Researcher: The target is a bacterial GIY-YIG domain-containing protein, with this sequence: MRCFLYILKSLKDQEYYIGIAEDVEKRLKQHNAGKTFSTRSRRPFLLIYEEEHPTREAARKREMFLKSYAGVKEKRKIVNRIKNIGL

The starting binder is this nanobody: QVQLVESGGGLVQAGGSLRLSCAASGFTGPISQQHWYRQAPGKEREWVAAIIDSEDELHYADSVKGRFTISRDNAKNTVYLQMNSLKPEDTAVYYCNVLHRERKGEFEEYWGQGTQVTVSA

A model of the two together, with the target as the first chain:
């Protein structure tokens, strides 16, 4: 079953949120409707990145990597690409 | 070539109204994430209002709720910000912003040139 890793940017605090979902648009709506307790106070969110993985397990491994110290450089590369393109 | 062009700014007395427009061109496919930001002199750019998805989910910063309304006309690829009951603290350069999905899940951020809004006491 295909699963996506996605990165959101909070318009409230300008910080990022990393998650996985099979349907990213639906998940974004859930976050912005306040249905996810951990993100409710940081609404609203923008979708800034998504990447497809062949399984939920693969997406979860990618999520764990990007949230870890080992993944910090890769996470910065992804999010900084947005800042450079908009200039 | 992608362009965002803001218009509608100007000088207005406190309590007055202005309507800003942001005309978008050069985008491939529908635009689902469109925003207004503003930047007052000496301050960081701050988010004001957003249309976040294809169903026009609307969000506002607390400082403008009840006074500002974001809307869009998809036929014209234009987003509006109706600003009512303006206050001197609304004085800023207002920027249109689009996050647009490109191929393979990558998003690109685009900014307009900005339009000055000045609210006199």

Modeller: Every structure and effect on binding here comes from computation, not experiment.

Researcher: Rate L58I, numbering sequentially along each chain: helps, hurts, or neutral?

Modeller: Neutral, by prediction. The binder's Leu58, in CDR2, has no stable contact with the target, and neither does the similarly hydrophobic isoleucine. Elsewhere, the binder's Ile52 leaves target Pro44 and its Glu106 loses a salt bridge to target Arg81, at no apparent cost. The starting design stays.

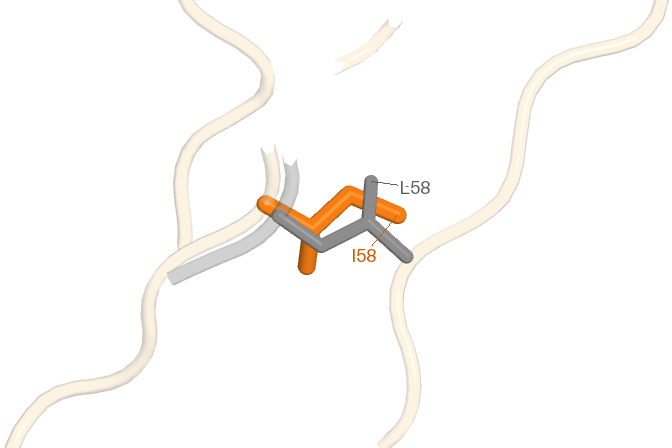
L58I, with the old side chain in gray and the new in orange; target residues are blue in these close-ups, but none is near enough to appear here. The close-ups each come from a single predicted structure, whose polar contacts are dashed; the description keeps to bonds found in a majority of the models.

Researcher: Should L99G bind worse than the best design so far?

Modeller: Yes, it is predicted to bind worse. The binder's Leu99, in CDR3, rests against Leu46 on a target strand. With glycine, no reliable binding pose emerges. Removing the side chain probably leaves a gap in the hydrophobic contact, so Leu99 stays.

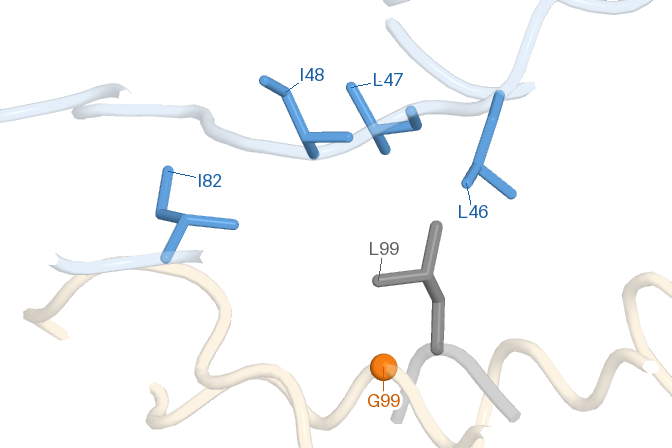
L99G beside target Leu46, Leu47, Ile48 and Ile82.

Researcher: Give me a call on Q33M/L99G: keep, cut, or indifferent?

Modeller: Indifferent; predicted binding is flat, so neither mutation is adopted. The binder's Gln33, in CDR1, lies against target Leu46 and hydrogen-bonds to the backbone of target Leu47. Methionine keeps only the packing, and Gly99 has no lasting contact. The binder's His35, Arg101 and Lys104 gain contacts, while its Phe107 loses some. Since L99G alone hurts, methionine appears to compensate, perhaps by supplying hydrophobic surface beside Leu46.

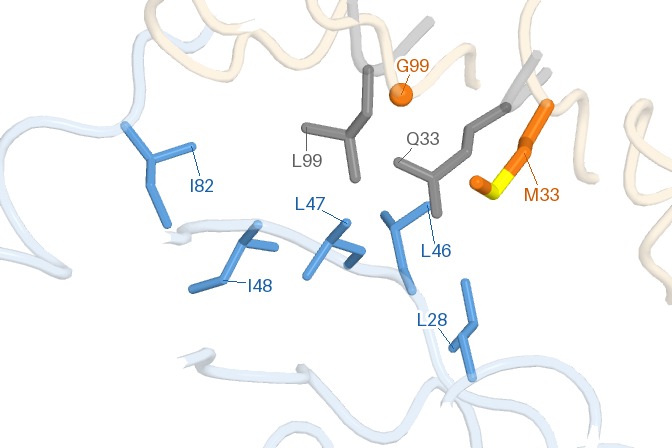
Q33M/L99G with target Leu28, Leu46, Leu47, Ile48 and Ile82.

Researcher: Would E55Y be preferred over the best design so far?

Modeller: No, neither is predicted to bind better. The binder's Glu55, in CDR2, forms a salt bridge with Lys29 on a target helix. Tyrosine packs against that lysine instead. Lysine has a long hydrocarbon stem beneath its charge, so the trade may be even. Glu55 stays.

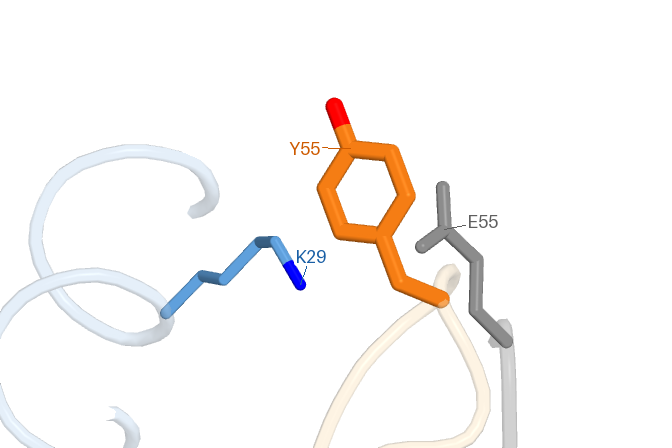
E55Y next to target Lys29.

Researcher: What's the binding verdict on F107Y/E109T?

Modeller: Unfavorable: much weaker predicted binding, so both are dropped. In the binder's CDR3, Phe107 covers target Leu47, Ile48 and Tyr49, while Glu109 lies against target Ile82 and makes a backbone hydrogen bond with target Gly86. The variant has no dependable pose. Burying tyrosine's hydroxyl could be costly, as could the shorter, branched threonine, but their effects can't be separated.

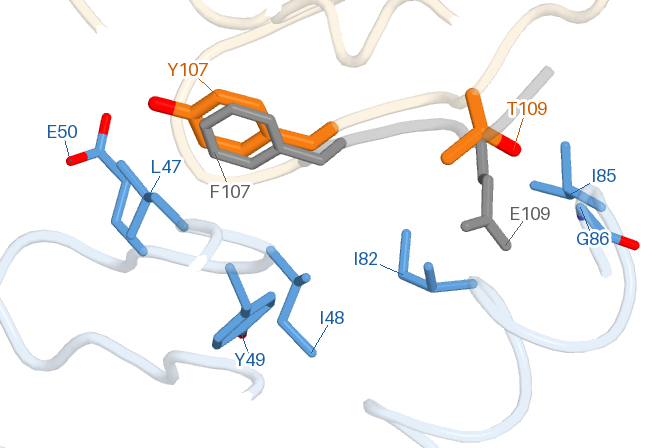
F107Y/E109T with target Leu47 through Glu50, Ile82, Ile85 and Gly86.

Researcher: Rate F107K: helps, hurts, or neutral?

Modeller: It hurts badly in the prediction. Lysine replaces the binder's aromatic ring over target Leu47, Ile48 and Tyr49, and no convincing pose remains. A flexible, charged side chain is probably a poor cover for that largely hydrophobic strand. Phe107 stays.

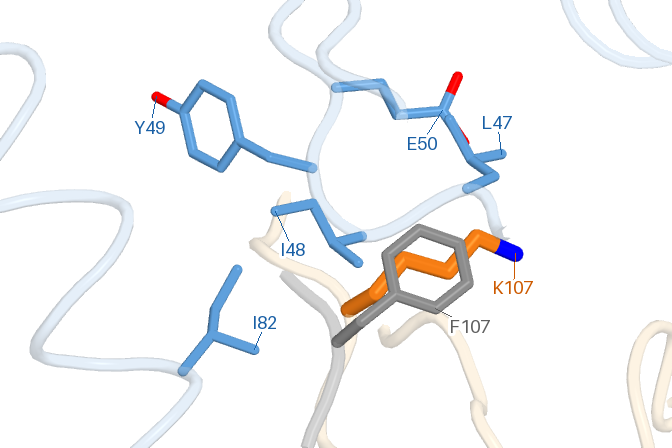
F107K against target Leu47 through Glu50 and Ile82.

Researcher: Should Q33N bind worse than the best design so far?

Modeller: No, it is expected to bind far better, and it becomes the best design so far. Asparagine, one carbon shorter than glutamine, gives up the hydrogen bond to target Leu47 and only grazes target Leu46. The gains appear in CDR3, where the binder's Glu109 acquires a salt bridge to target Lys9 and a backbone hydrogen bond with target Ile82. The shorter side chain may let the binder settle differently, though the local contacts don't explain the improvement.

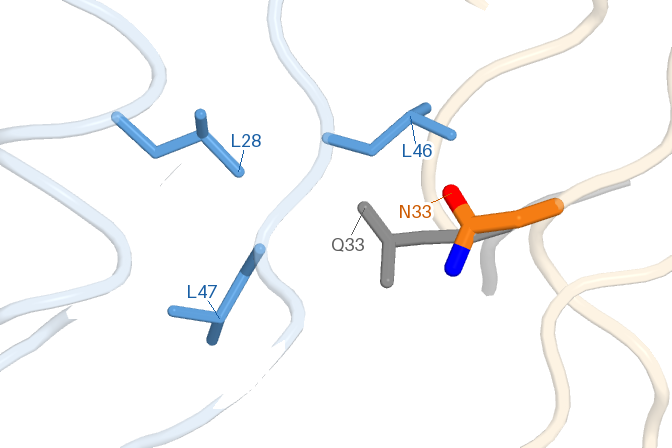
Q33N near target Leu28, Leu46 and Leu47.

Researcher: Give me a call on I52D: keep, cut, or indifferent?

Modeller: Cut; predicted binding worsens sharply. The binder's Ile52, in CDR2, sits against target Pro44 and Leu46, whereas aspartate holds no consistent contact. The binder also loses its salt bridges to target Lys29 and Lys9, and Leu99's contact with target Ile48. A negative charge beside this nonpolar patch may unsettle the wider interface.

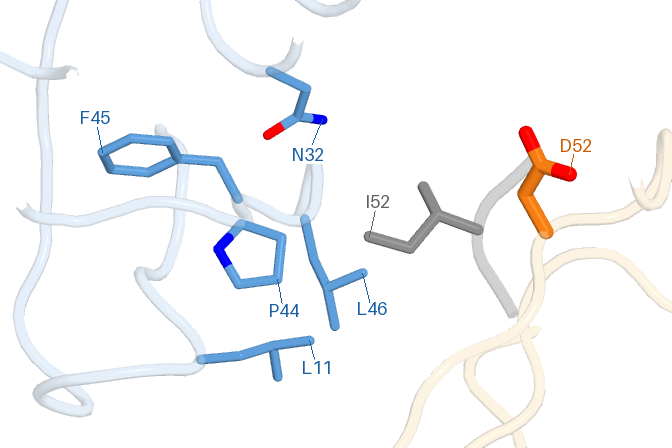
I52D with target Leu11, Asn32, Pro44, Phe45 and Leu46.

Researcher: Would G105H be preferred over the best design so far?

Modeller: No, their predicted binding is about equal. The binder's Gly105, in CDR3, only brushes target Tyr49 and Glu50. Histidine packs against target Phe4 and Glu50 and hydrogen-bonds to that glutamate. The added contacts bring no evident benefit, perhaps because holding a polar side chain in place has its own cost. Gly105 stays.

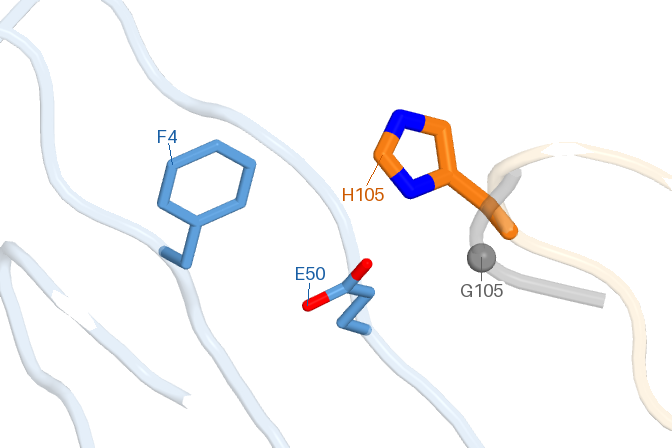
G105H beside target Phe4 and Glu50.

Researcher: What's the binding verdict on A50R?

Modeller: Unfavorable: far weaker computed binding. The binder's Ala50, in CDR2, lightly touches Leu11 in a target loop, and arginine leaves no trustworthy pose. There is probably too little room for a long, charged side chain against this hydrophobic surface. Ala50 stays.

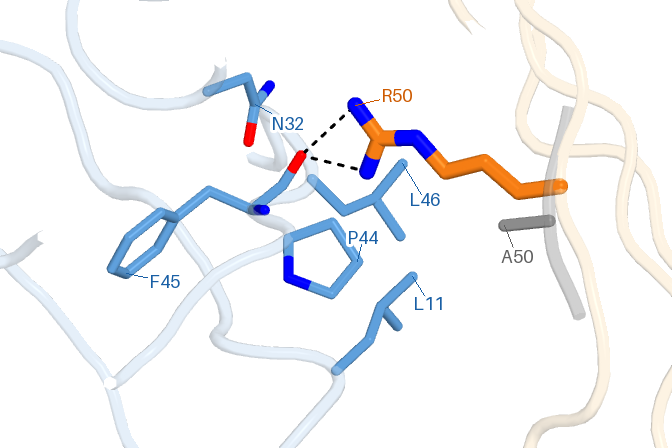
A50R with target Leu11, Asn32, Pro44, Phe45 and Leu46.

Researcher: Rate E109K: helps, hurts, or neutral?

Modeller: It hurts predicted binding a great deal. The binder's Glu109 pairs with target Lys9, and lysine turns that into a close approach of positive charges. It does pack against target Ile82 and Asn84, and its backbone bonds to target Lys83 and Ile85 instead of Ile82. But the binder's Leu99 loses target Ile48, and the repulsion likely outweighs the new contacts. Glu109 stays.

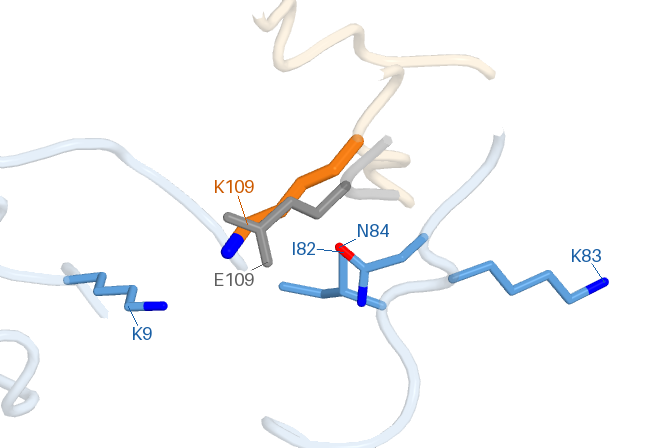
E109K with target Lys9, Ile82, Lys83 and Asn84.

Researcher: Should E55V bind worse than the best design so far?

Modeller: No, it is modelled to bind about the same, and it isn't adopted. Valine exchanges the binder's salt bridge to target Lys29 for packing against target Leu28 and Lys29. As with tyrosine, nonpolar contact with this helix seems an adequate substitute for the charge pair.

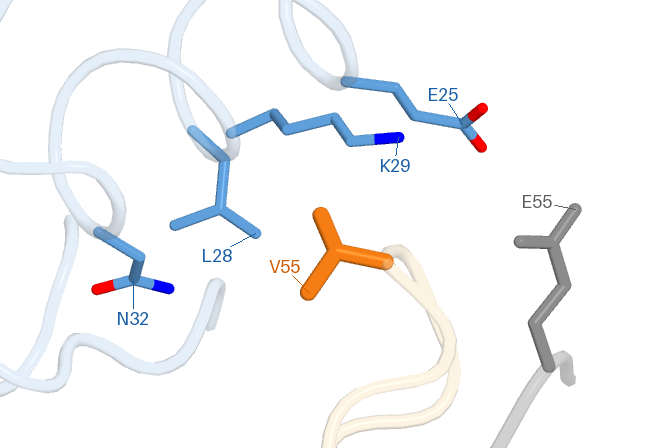
E55V near target Glu25, Leu28, Lys29 and Asn32, with the old binder laid onto the new pose.

Researcher: Give me a call on A50L/Y110F: keep, cut, or indifferent?

Modeller: Cut; predicted binding falls steeply. The binder's Ala50 just reaches target Leu11, and its Tyr110, in CDR3, has no stable target contact. The variant finds no reliable pose. Crowding at position 50 would fit the arginine result, but losing the tyrosine hydroxyl could also matter, and neither mutation is tested alone.

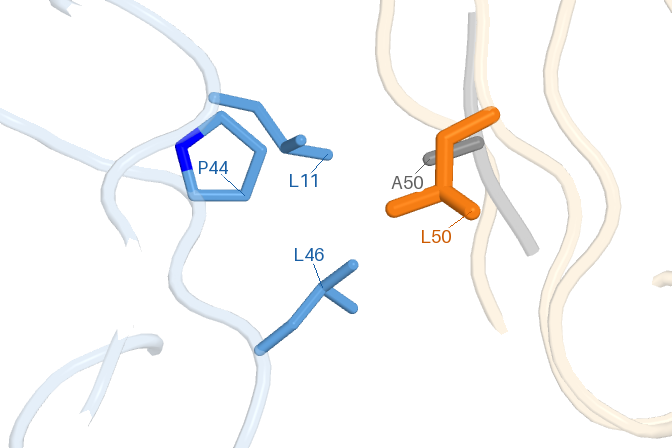
A50L near target Leu11, Pro44 and Leu46.

Researcher: Would E57Y be preferred over the best design so far?

Modeller: No, the best design so far is predicted to bind better. The binder's Glu57, in CDR2, skims target Asn32, while tyrosine finds no lasting partner. The binder's Asn33 gains packing against target Leu46, but its Glu109 loses the backbone bond with target Ile82. These distant shifts don't clearly explain the decline. Glu57 stays.

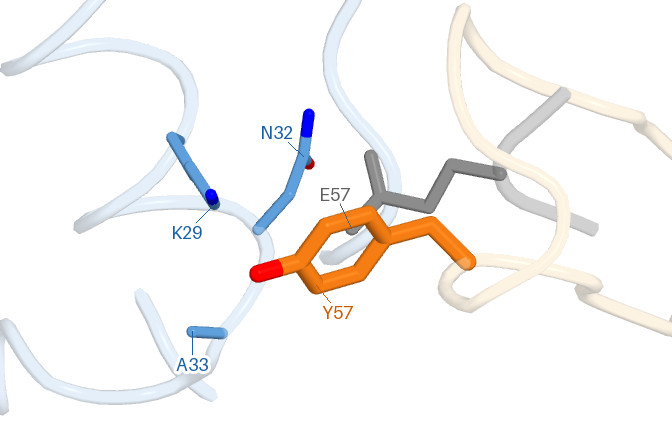
E57Y with target Lys29, Asn32 and Ala33.

Researcher: What's the binding verdict on S54P?

Modeller: Favorable: stronger predicted binding, so it joins Q33N in the best design so far. The binder's Ser54, in CDR2, hydrogen-bonds to target Glu25 in the starting design but has no steady contact by this stage. Proline rests against target Glu25 and Lys29, and the binder's Glu55 now packs against Lys29 too. The ring plausibly offers the helix a nonpolar surface while stiffening the loop.

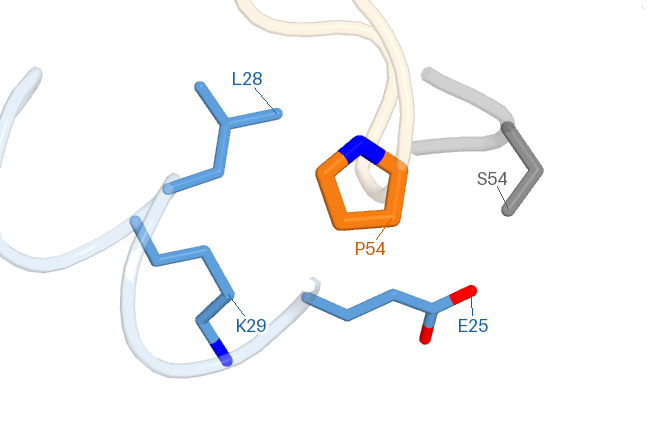
S54P against target Glu25, Leu28 and Lys29, with the old binder laid onto the new pose.

Researcher: Rate E108W: helps, hurts, or neutral?

Modeller: Neutral, as modelled. The binder's Glu108, in CDR3, hydrogen-bonds to target Asn84. Tryptophan makes only glancing contact with target Arg81 and Ile82, and the binder's Glu109 loses its backbone bond with Asn84. This position seems to tolerate bulk without rewarding it, so Glu108 stays.

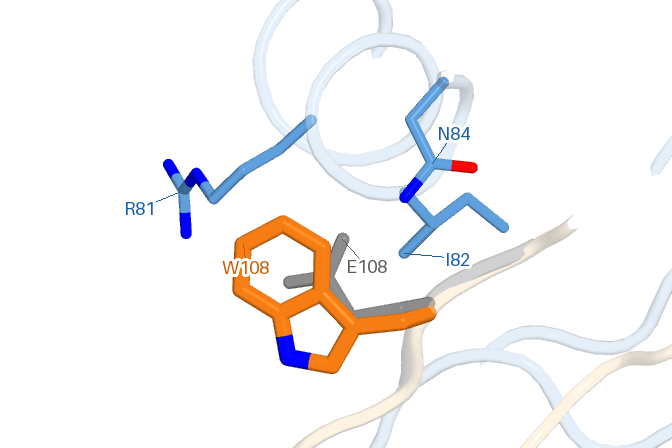
E108W near target Arg81, Ile82 and Asn84.

Researcher: Should I52N/E55D bind worse than the best design so far?

Modeller: No, it is predicted to bind better, and both mutations are kept. The binder's Asn52 trades isoleucine's packing against target Pro44 and Leu46 for light contact with target Leu11, Phe45 and Leu46. Its Asp55 retains the salt bridge to target Lys29 but not the packing. These contacts don't explain the gain, and neither mutation can be credited alone. Asparagine is close to aspartate in shape, which suggests that I52D suffers from its charge more than from lost packing.

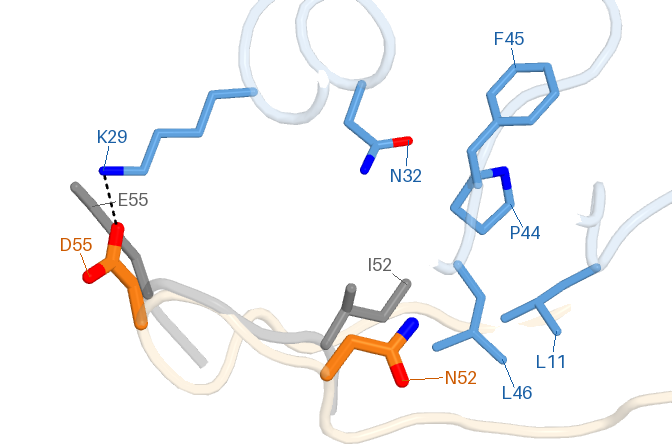
I52N/E55D with target Leu11, Lys29, Asn32, Pro44, Phe45 and Leu46.

Researcher: Which design comes out best overall?

Modeller: The one carrying Q33N/I52N/S54P/E55D. It is predicted to bind far better than the start, with moderate confidence in the modelled interface. Its sequence is: QVQLVESGGGLVQAGGSLRLSCAASGFTGPISNQHWYRQAPGKEREWVAAINDPDDELHYADSVKGRFTISRDNAKNTVYLQMNSLKPEDTAVYYCNVLHRERKGEFEEYWGQGTQVTVSA

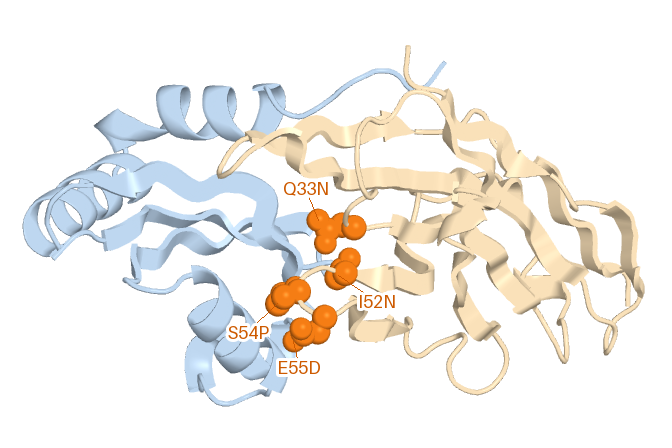
The final complex, with the target in pale blue, the binder in pale orange and the side chains that differ from the start as orange spheres.

Researcher: What does this target want from a binder?

Modeller: The predictions favor hydrophobic cover of the target strand from Leu46 to Tyr49, supplied by the binder's Leu99 and Phe107. The binder's Asn33 and His35 also meet Leu46, and its Trp47 and His59 meet target Pro44. Around that center, they favor an acid at binder position 109 facing target Lys9, asparagine over glutamine at 33, and proline at 54 against the target helix. Binder position 55 accepts either an acid or a side chain that packs against target Lys29, and asparagine suits 52 at least alongside Asp55.

They argue against lysine at binder positions 107 or 109, aspartate at 52, tyrosine at 57, stripping the side chain from 99 without compensation, and probably anything bulky at 50. Larger rings at 105 or 108 bring no predicted gain.